# Fitting a nanobody to a DUF3368 domain-containing protein

We begin with a phenylalanine, presented on a helix among lysines and an alanine. It belongs to our target, a DUF3368 domain-containing protein from Gammaproteobacteria, and our binder is a nanobody. Every structure here is a model, and every verdict on binding is computed rather than measured.

The target: MIVIADSSALVAIATYQGLDWLEHLFGRVLVPTAVYNEVCTQGKSQASQLKAYLEGRVRTVNLSAFGLQKTAGLGAGELEAIALYKLENAQLLLIDDQKAKKSAFANGLETLGSVGLLLLAKEEGLIQEVRSRLMLLEQSDIYLSSKLIEQILQAANE

The starting nanobody: QVQLVESGGALVQPGGSLRLSCAASGFTSILSVMRWYRQAPGKEREWVAGISLFDGFTKYEDSVKGRFTISRDDARNTVYLQMNSLKPEDTAVYYCAKGELRRLPTGDEYWGQGTQVTVSS

Folding the sequences together gives this model.
């Protein structure tokens, strides 16, 4: 399985200490150059962890070769991630931005958010509780809506 | 052992409406995508509409946009297809299907038995 990851999803996964799960769950995680540059140049506490994780996982993609029209409200990282998904014939896009997820789904891409990944990790037996990982996100500067937290905890029976 | 059961298929006149239901039983993951397909006599099965259960996003085949609406009732583990402005070419057996995230490359893994929709002119 090939999975493409966007910037905010990677930062969230690193924050709740889930990067090691991605090899078990998916086997291959790739990012476009725009995503790599964004997560490594922000100076966040996760940049070193992500730079090490992304070694050998970065791909260059030419947006003009895919005929992608610039969609209003999508950034360069999101457009490159969609293009890379098509180029690699990927199976999943890890992405948190709701506008980008909606657009990707409408274009036939399969998507998963970083918080939905916690539920998958529990279903696969990699963790026992999603609640402790959600607390790591709540203690960070990453915003989580109460609706999303409640939805995940309810789905996890926690 | 996921089981999907469609209902609501009927004979209707052109311009009429129907609501199809797909009731799911057994273990279901909120990470799933639910889809409606249809198969007319002598034709290949074709995708009609889909809904991502976690995010609630929907997608429609072009010929049904504006006429069909997919929705869900999480309390009843049921997905609906509201079909309005029905045309004779909508005549088909309608199937619901469920895709599991961990096996995405193979597409949908669970299928219902189908429900017949007939739009007679």
């Amino acid at each position: 399985m090939i999975v493409i990851a966007d910037s905010s999803a990677l930062v969230a996964i690193a924050t709740y200490q889930g990067l090691d799960w991605l090899e078990h769950l998916f086997g291959r995680v790739l990012v476009p150059t725009a995503v790599y540059n964004e997560v490594c140049t922000q100076g966040k506490s996760q940049a070193s962890q992500l730079k090490a994780y992304l070694e050998g996982r970065v791909r260059t993609v030419n947006l003009s070769a895919f005929g992608l029209q610039k969609t209003a409200g999508l950034g360069a990282g999101e457009l490159e991630a969609i293009a890379l998904y098509k180029l690699e014939n990927a199976q999943l896009l890890l992405i948190d931005d709701q506008k980008a997820k909606k657009s990707a789904f409408a274009n036939g891409l399969e998507t998963l958010g970083s918080v939905g990944l916690l539920l998958l990790a529990k279903e696969e037996g990699l963790i026992q509780e999603v609640r402790s990982r959600l607390m790591l996100l709540e203690q960070s500067d990453i915003y989580l809506s109460s609706k999303l937290i409640e939805q995940i905890l309810q789905a996890a029976n926690e | 052992q996921v089981q999907l059961v469609e209902s609501g298929g009927a004979l209707v006149q052109p311009g009429g409406s129907l609501r199809l239901s797909c009731a799911a039983s057994g273990f279901t993951s909120i990470l799933s995508v639910m889809r409606w397909y249809r198969q007319a006599p002598g034709k290949e099965r074709e995708w009609v509409a889909g809904i991502s259960l976690f995010d609630g996003f929907t997608k429609y085949e072009d010929s049904v946009k504006g006429r069909f609406t997919i929705s869900r009732d999480d309390a009843r583990n049921t997905v609906y297809l509201q079909m309005n402005s029905l045309k004779p070419e909508d005549t088909a057996v309608y199937y619901c299907a469920k895709g599991e995230l961990r096996r995405l490359p193979t597409g949908d893994e669970y299928w219902g038995q189908g429900t017949q929709v007939t739009v007679s002119s």

Numbering is sequential along each chain and follows no antibody scheme. We compare each variant with the parent, meaning the best design so far.

## 1. Thr58Trp/Pro105Trp

The binder's Thr58, in CDR2, grazes target Phe105, while its Pro105, in CDR3, grazes target Met1 and Gln91. Variant Thr58Trp/Pro105Trp behaves in the model much like the parent, which we keep. Trp105 now rests on target Met1, but Trp58 stays marginal. Extra bulk at these edges seems to buy little.

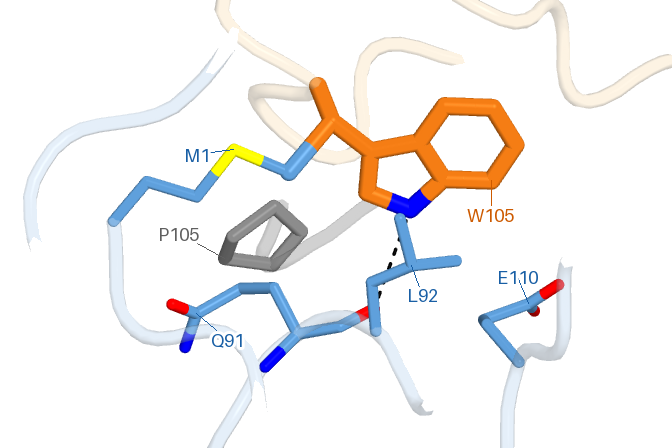
Pro105Trp, with the parent laid onto the new pose, shows the old side chain in gray, the new in orange, and target Met1, Gln91, Leu92 and Glu110 in blue. Each close-up shows one of several predicted models, with close polar atoms joined by dashes; the text counts only contacts that most of the models share.

## 2. Phe54Arg

Phe54 in CDR2 lies against target Leu148, Gln151 and Ile152, its backbone hydrogen-bonded to Gln151. In the modelled complex, Phe54Arg binds far less favorably than the parent. No reliable pose emerges. Perhaps a positive charge is unwelcome so near target Lys101.

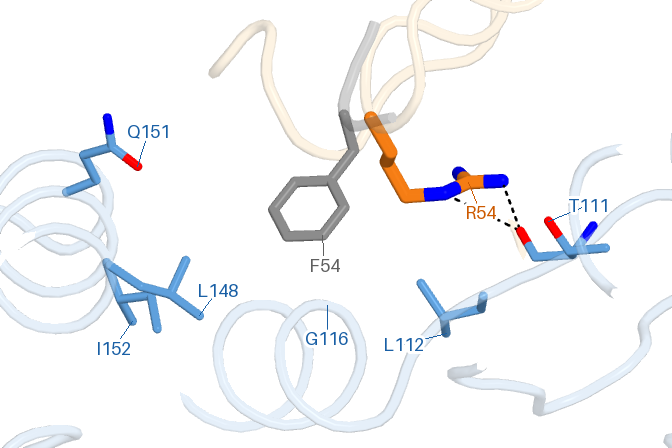
Phe54Arg appears with target Thr111, Leu112, Gly116, Leu148, Gln151 and Ile152.

## 3. Lys59Phe

Lys59 in CDR2 leans on target Phe105 and Ala106. If we introduce Lys59Phe, the predicted verdict is severe impairment. The nanobody cannot be placed with confidence, so we can only suppose that a rigid ring fits poorly where a flexible chain lay.

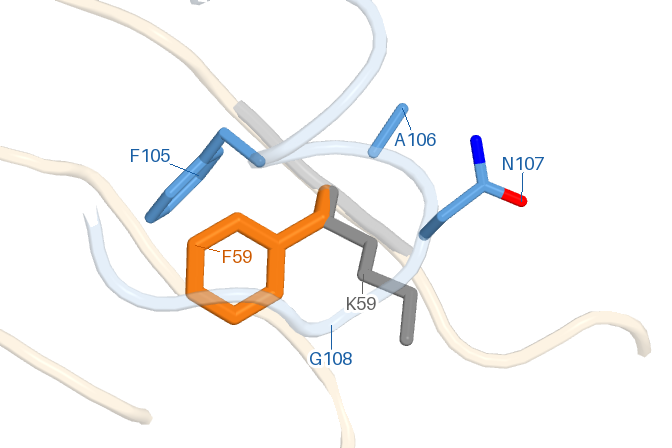
Lys59Phe is laid onto the parent's pose beside target Phe105, Ala106, Asn107 and Gly108.

## 4. Ser52Val

Ser52 in CDR2 also sits against target Phe105. For Ser52Val, the computed consequence is much worse binding. Again we have no trustworthy pose. Valine adds a branch and removes a hydroxyl, and this spot may have room only for something small.

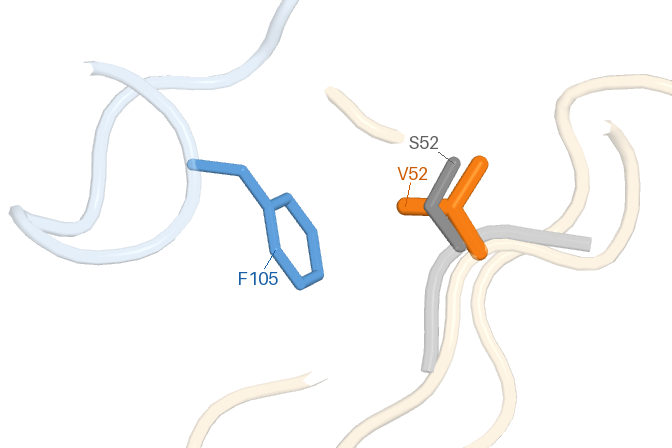
Ser52Val is laid onto the parent's pose beside target Phe105.

## 5. Phe57Asp/Thr58Gly

In CDR2, Phe57 covers target Lys101, Lys102 and Phe105, and its neighbor Thr58 just brushes that last ring. Variant Phe57Asp/Thr58Gly behaves as a badly compromised binder in the prediction. It finds no convincing placement. Losing the aromatic surface could be responsible, as could a loop loosened by glycine.

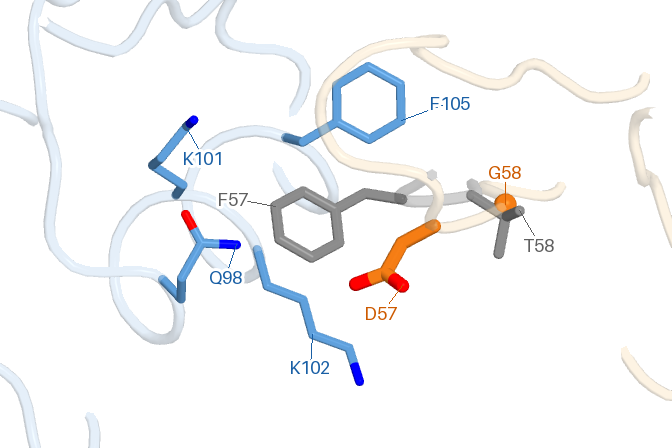
Phe57Asp/Thr58Gly is laid onto the parent's pose beside target Gln98, Lys101, Lys102 and Phe105.

## 6. Phe54Glu/Leu101Ile

Binder Phe54 meets target Leu148, Gln151 and Ile152, while Leu101 in CDR3 meets target Leu92 and Leu112. In the modelled complex, Phe54Glu/Leu101Ile binds more favorably, and it becomes the parent.

Glu54 forms a salt bridge with target Lys101, touches Leu112 and hydrogen-bonds to the Gly113 backbone. Ile101 makes only light contacts, while binder Ile30 and Arg102 reach target Leu119 and Leu120, respectively. The glutamate's polar partners offer a plausible explanation, but we cannot separate the two mutations.

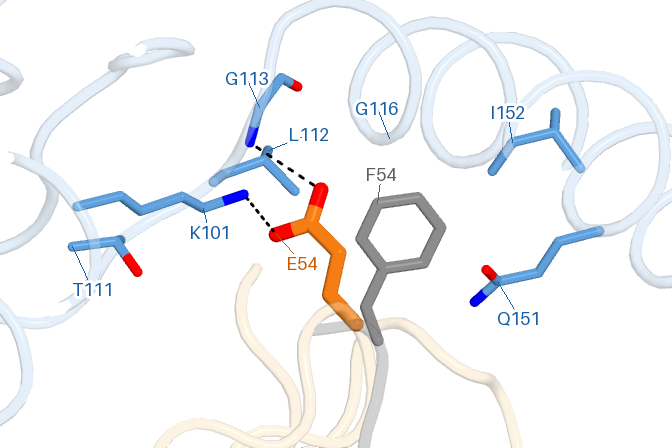
Phe54Glu appears with target Lys101, Thr111, Leu112, Gly113, Gly116, Gln151 and Ile152.

## 7. Ser52Asp

Binder Ser52 still rests on target Phe105. If we introduce Ser52Asp, the predicted verdict is heavy impairment. Asp52 keeps the contact, and binder Asp55 and Lys59 gain hydrogen bonds, though Arg102 leaves target Leu120. Pressing a carboxylate against a nonpolar ring probably costs more than those bonds repay.

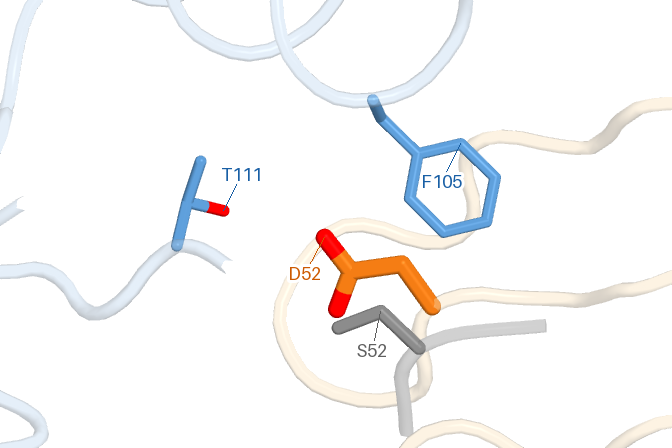
Ser52Asp appears with target Phe105 and Thr111.

## 8. Pro105Arg

In this parent, binder Pro105 has no lasting contact with the target. For Pro105Arg, the computed consequence is better binding, and we carry it forward.

Arg105 itself only skims target Met1. However, binder Arg103 gains a hydrogen bond to target His24 and contact with Glu124. Binder Lys59 also reaches target Gly108, while binder Arg102 lets go of target Leu120. The benefit may be indirect, with CDR3 settling differently.

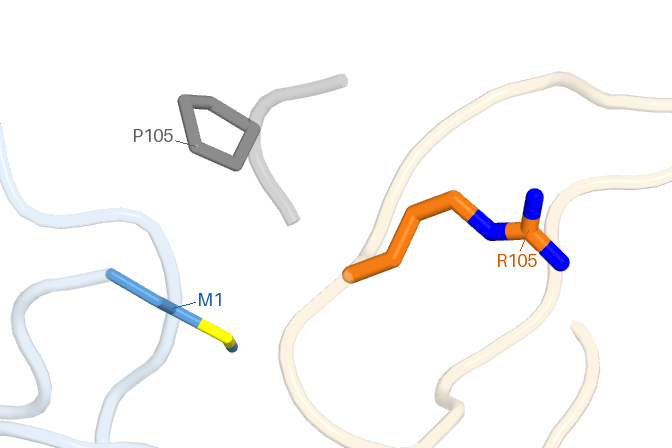
Pro105Arg appears near target Met1, with the parent laid onto the new pose.

## 9. Asp55Thr

Asp55 in CDR2 lies against target Lys101 and forms a salt bridge with it. Variant Asp55Thr behaves as the parent's near equal in the model, so the parent stays. Thr55 keeps the packing without the charge. That bridge seems dispensable, perhaps because binder Glu54 pairs with the same lysine.

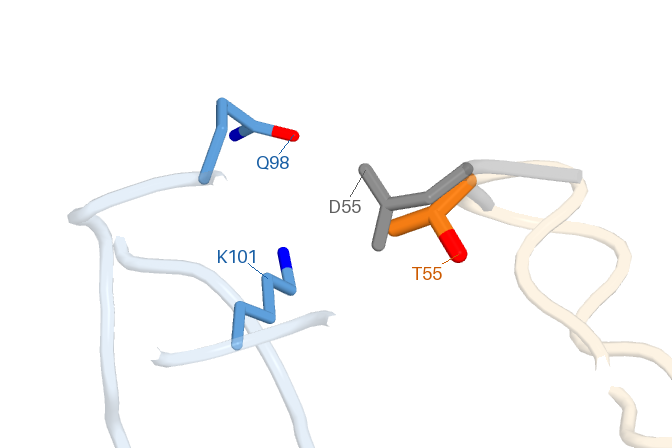
Asp55Thr appears with target Gln98 and Lys101.

## 10. Ser52Asp

We return to binder Ser52, against target Phe105, now in the parent carrying Arg105. In the modelled complex, Ser52Asp binds less favorably. Asp52 still meets the ring, binder Leu31 gains target Leu112, and binder Asp55 hydrogen-bonds to target Gln98. The likely trouble is again a charge partly shut away from water.

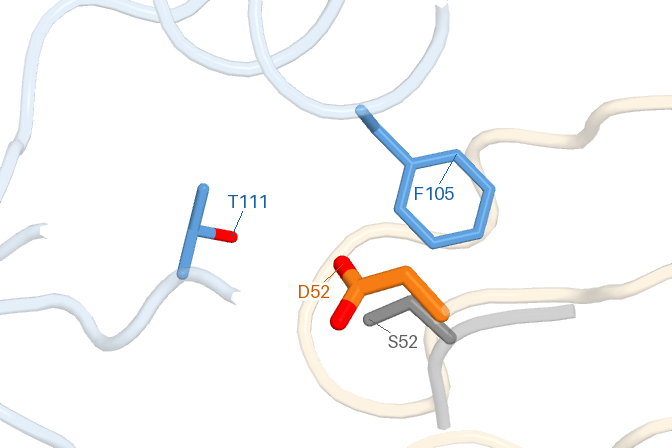
Ser52Asp is drawn beside target Phe105 and Thr111.

## 11. Glu54Leu/Phe57Thr

Binder Glu54 engages target Lys101, Leu112 and Gly113, and binder Phe57 spans target Gln98, Lys101, Lys102 and Phe105. If we introduce Glu54Leu/Phe57Thr, the predicted verdict is a large loss of binding.

Leu54 turns to target Ile152, and Thr57 scarcely reaches target Gln98. Binder Ser52, Asp55 and Lys59 all lose packing contacts. CDR2 appears to loosen broadly, though we cannot divide the blame here.

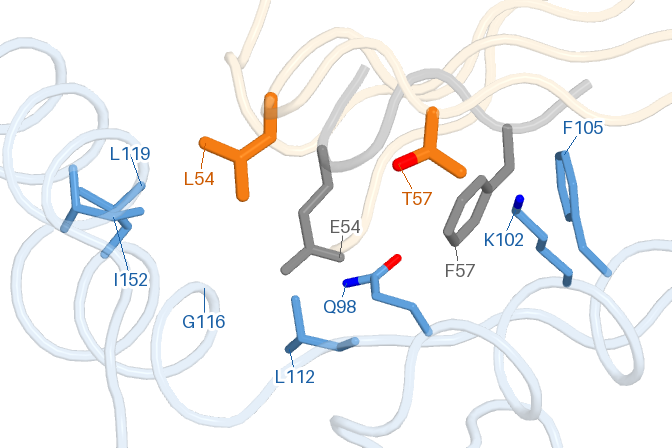
Glu54Leu/Phe57Thr appears with target Gln98, Lys102, Phe105, Leu112, Gly116, Leu119 and Ile152.

## 12. Arg102Leu

Arg102 in CDR3 lightly touches target Leu25 and Leu120. For Arg102Leu, computed binding roughly holds, and we keep the parent. Leu102 nestles among target Leu25, Phe26, Leu120 and Glu124, but binder Lys59 and Ile101 give up some packing. The gains and losses may simply cancel.

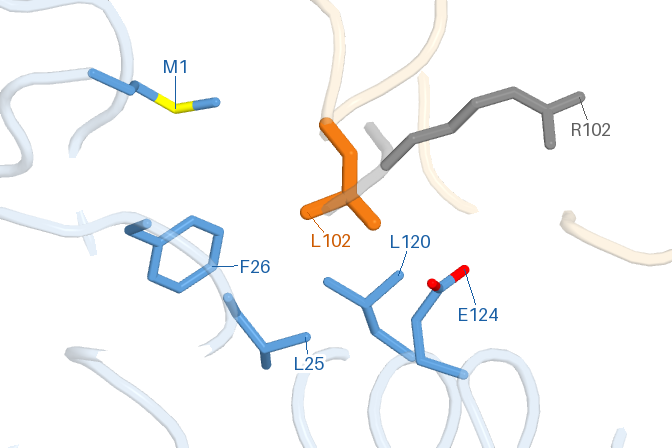
Arg102Leu appears with target Met1, Leu25, Phe26, Leu120 and Glu124.

## 13. Phe57Thr

Now we change only binder Phe57, the ring across target Gln98, Lys101, Lys102 and Phe105. Variant Phe57Thr behaves as a greatly weakened binder in the prediction. Thr57 retains only target Lys102 and Phe105, and binder Ser52 slips off the latter. This helix apparently needs a broad surface over its ring and the carbon stems of its lysines.

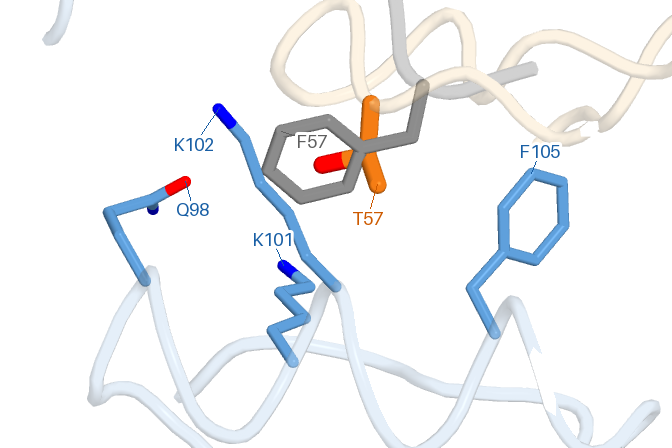
Phe57Thr appears with target Gln98, Lys101, Lys102 and Phe105.

## 14. Arg103Gly

Arg103 in CDR3 lies along target His24, Leu25 and Glu124, hydrogen-bonding to the histidine's side chain and backbone. In the modelled complex, Arg103Gly binds far less favorably than the parent. Gly103 holds no stable contact, and binder Leu104 loses its packing and backbone hydrogen bond with target Leu25. The arginine probably anchors this stretch of loop.

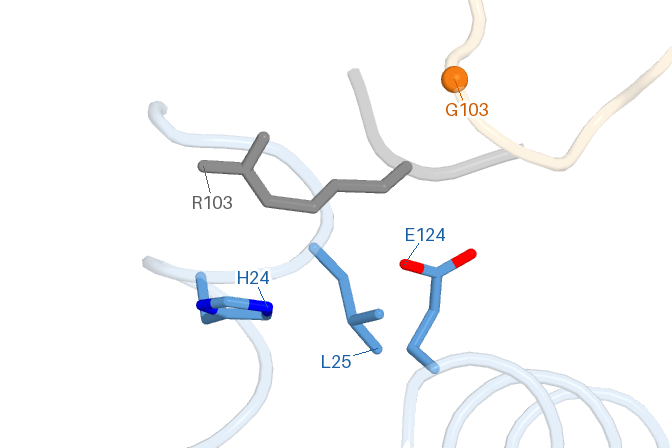
Arg103Gly appears with target His24, Leu25 and Glu124.

## 15. Asp55Asn/Arg103Lys

Binder Asp55 pairs with target Lys101, and binder Arg103 hydrogen-bonds to target His24. For Asp55Asn/Arg103Lys, the computed consequence is worse binding.

Asn55 hardly meets target Lys101, while Lys103 keeps the arginine's packing but loses its hydrogen bonds. Since threonine is tolerated at 55, we may suspect the missing guanidinium group, although neither mutation is tested alone.

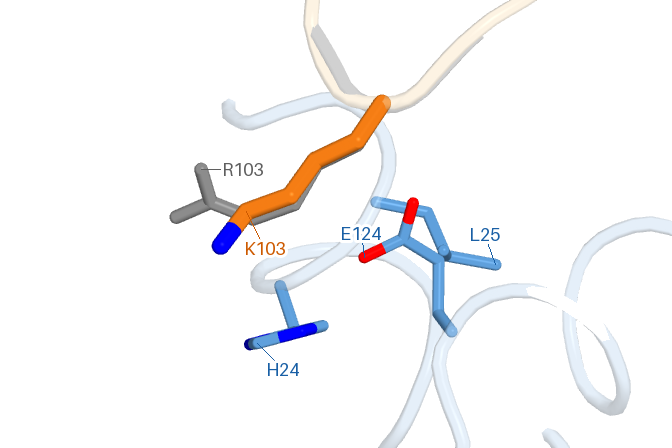
Arg103Lys appears with target His24, Leu25 and Glu124.

## 16. Ile51Pro

Ile51 in CDR2 makes only glancing contact with target Phe105. Variant Ile51Pro behaves as an improved binder in the model, and we adopt it.

Pro51 remains marginal, but framework Trp47 now meets target Phe105, and binder Ile30 gains packing and a backbone hydrogen bond with target Glu123. Binder Leu31, Val33 and Lys59 each give up some contact. Proline may reseat the nanobody by restricting its backbone, though the contacts alone do not settle why it helps.

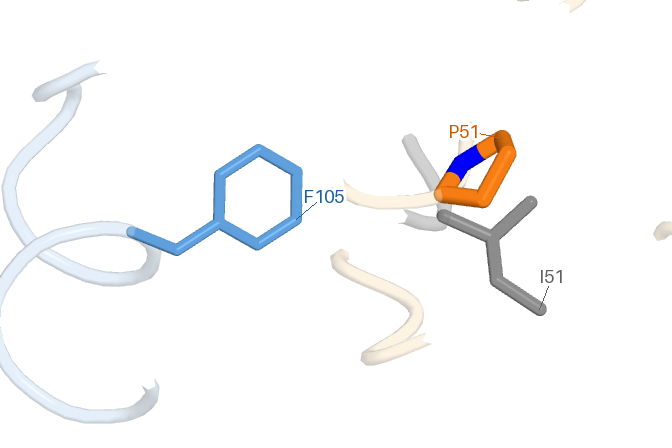
Ile51Pro appears with target Phe105.

## What the predictions favor

The best design carries Ile51Pro/Phe54Glu/Leu101Ile/Pro105Arg. It has a confidently modelled interface and is predicted to bind far better than the start.

Its sequence: QVQLVESGGALVQPGGSLRLSCAASGFTSILSVMRWYRQAPGKEREWVAGPSLEDGFTKYEDSVKGRFTISRDDARNTVYLQMNSLKPEDTAVYYCAKGEIRRLRTGDEYWGQGTQVTVSS

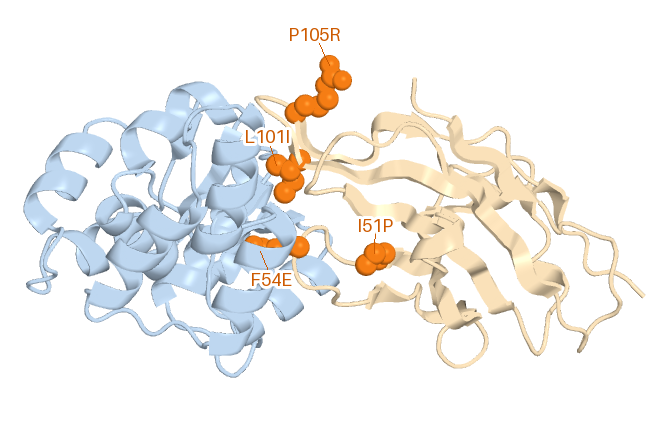
The whole final complex shows the target in pale blue, the nanobody in pale orange, and side chains that differ from the start as orange spheres.

So what does this target want? Around its Phe105, the predictions favor a CDR2 with an aromatic ring at 57, a small neutral serine at 52 and a flexible lysine at 59. They favor glutamate at binder position 54, facing target Lys101 and the Gly113 backbone, at least together with isoleucine at binder position 101. In CDR3, they favor Arg103 bonded to target His24, with binder Leu104 lying along target Leu25. Binder Pro51 and Arg105 seem to help indirectly, while positions 55 and 102 allow some latitude.

They warn against valine or aspartate at binder position 52, arginine at 54, a small polar residue at 57, phenylalanine at 59, and removing the side chain at 103.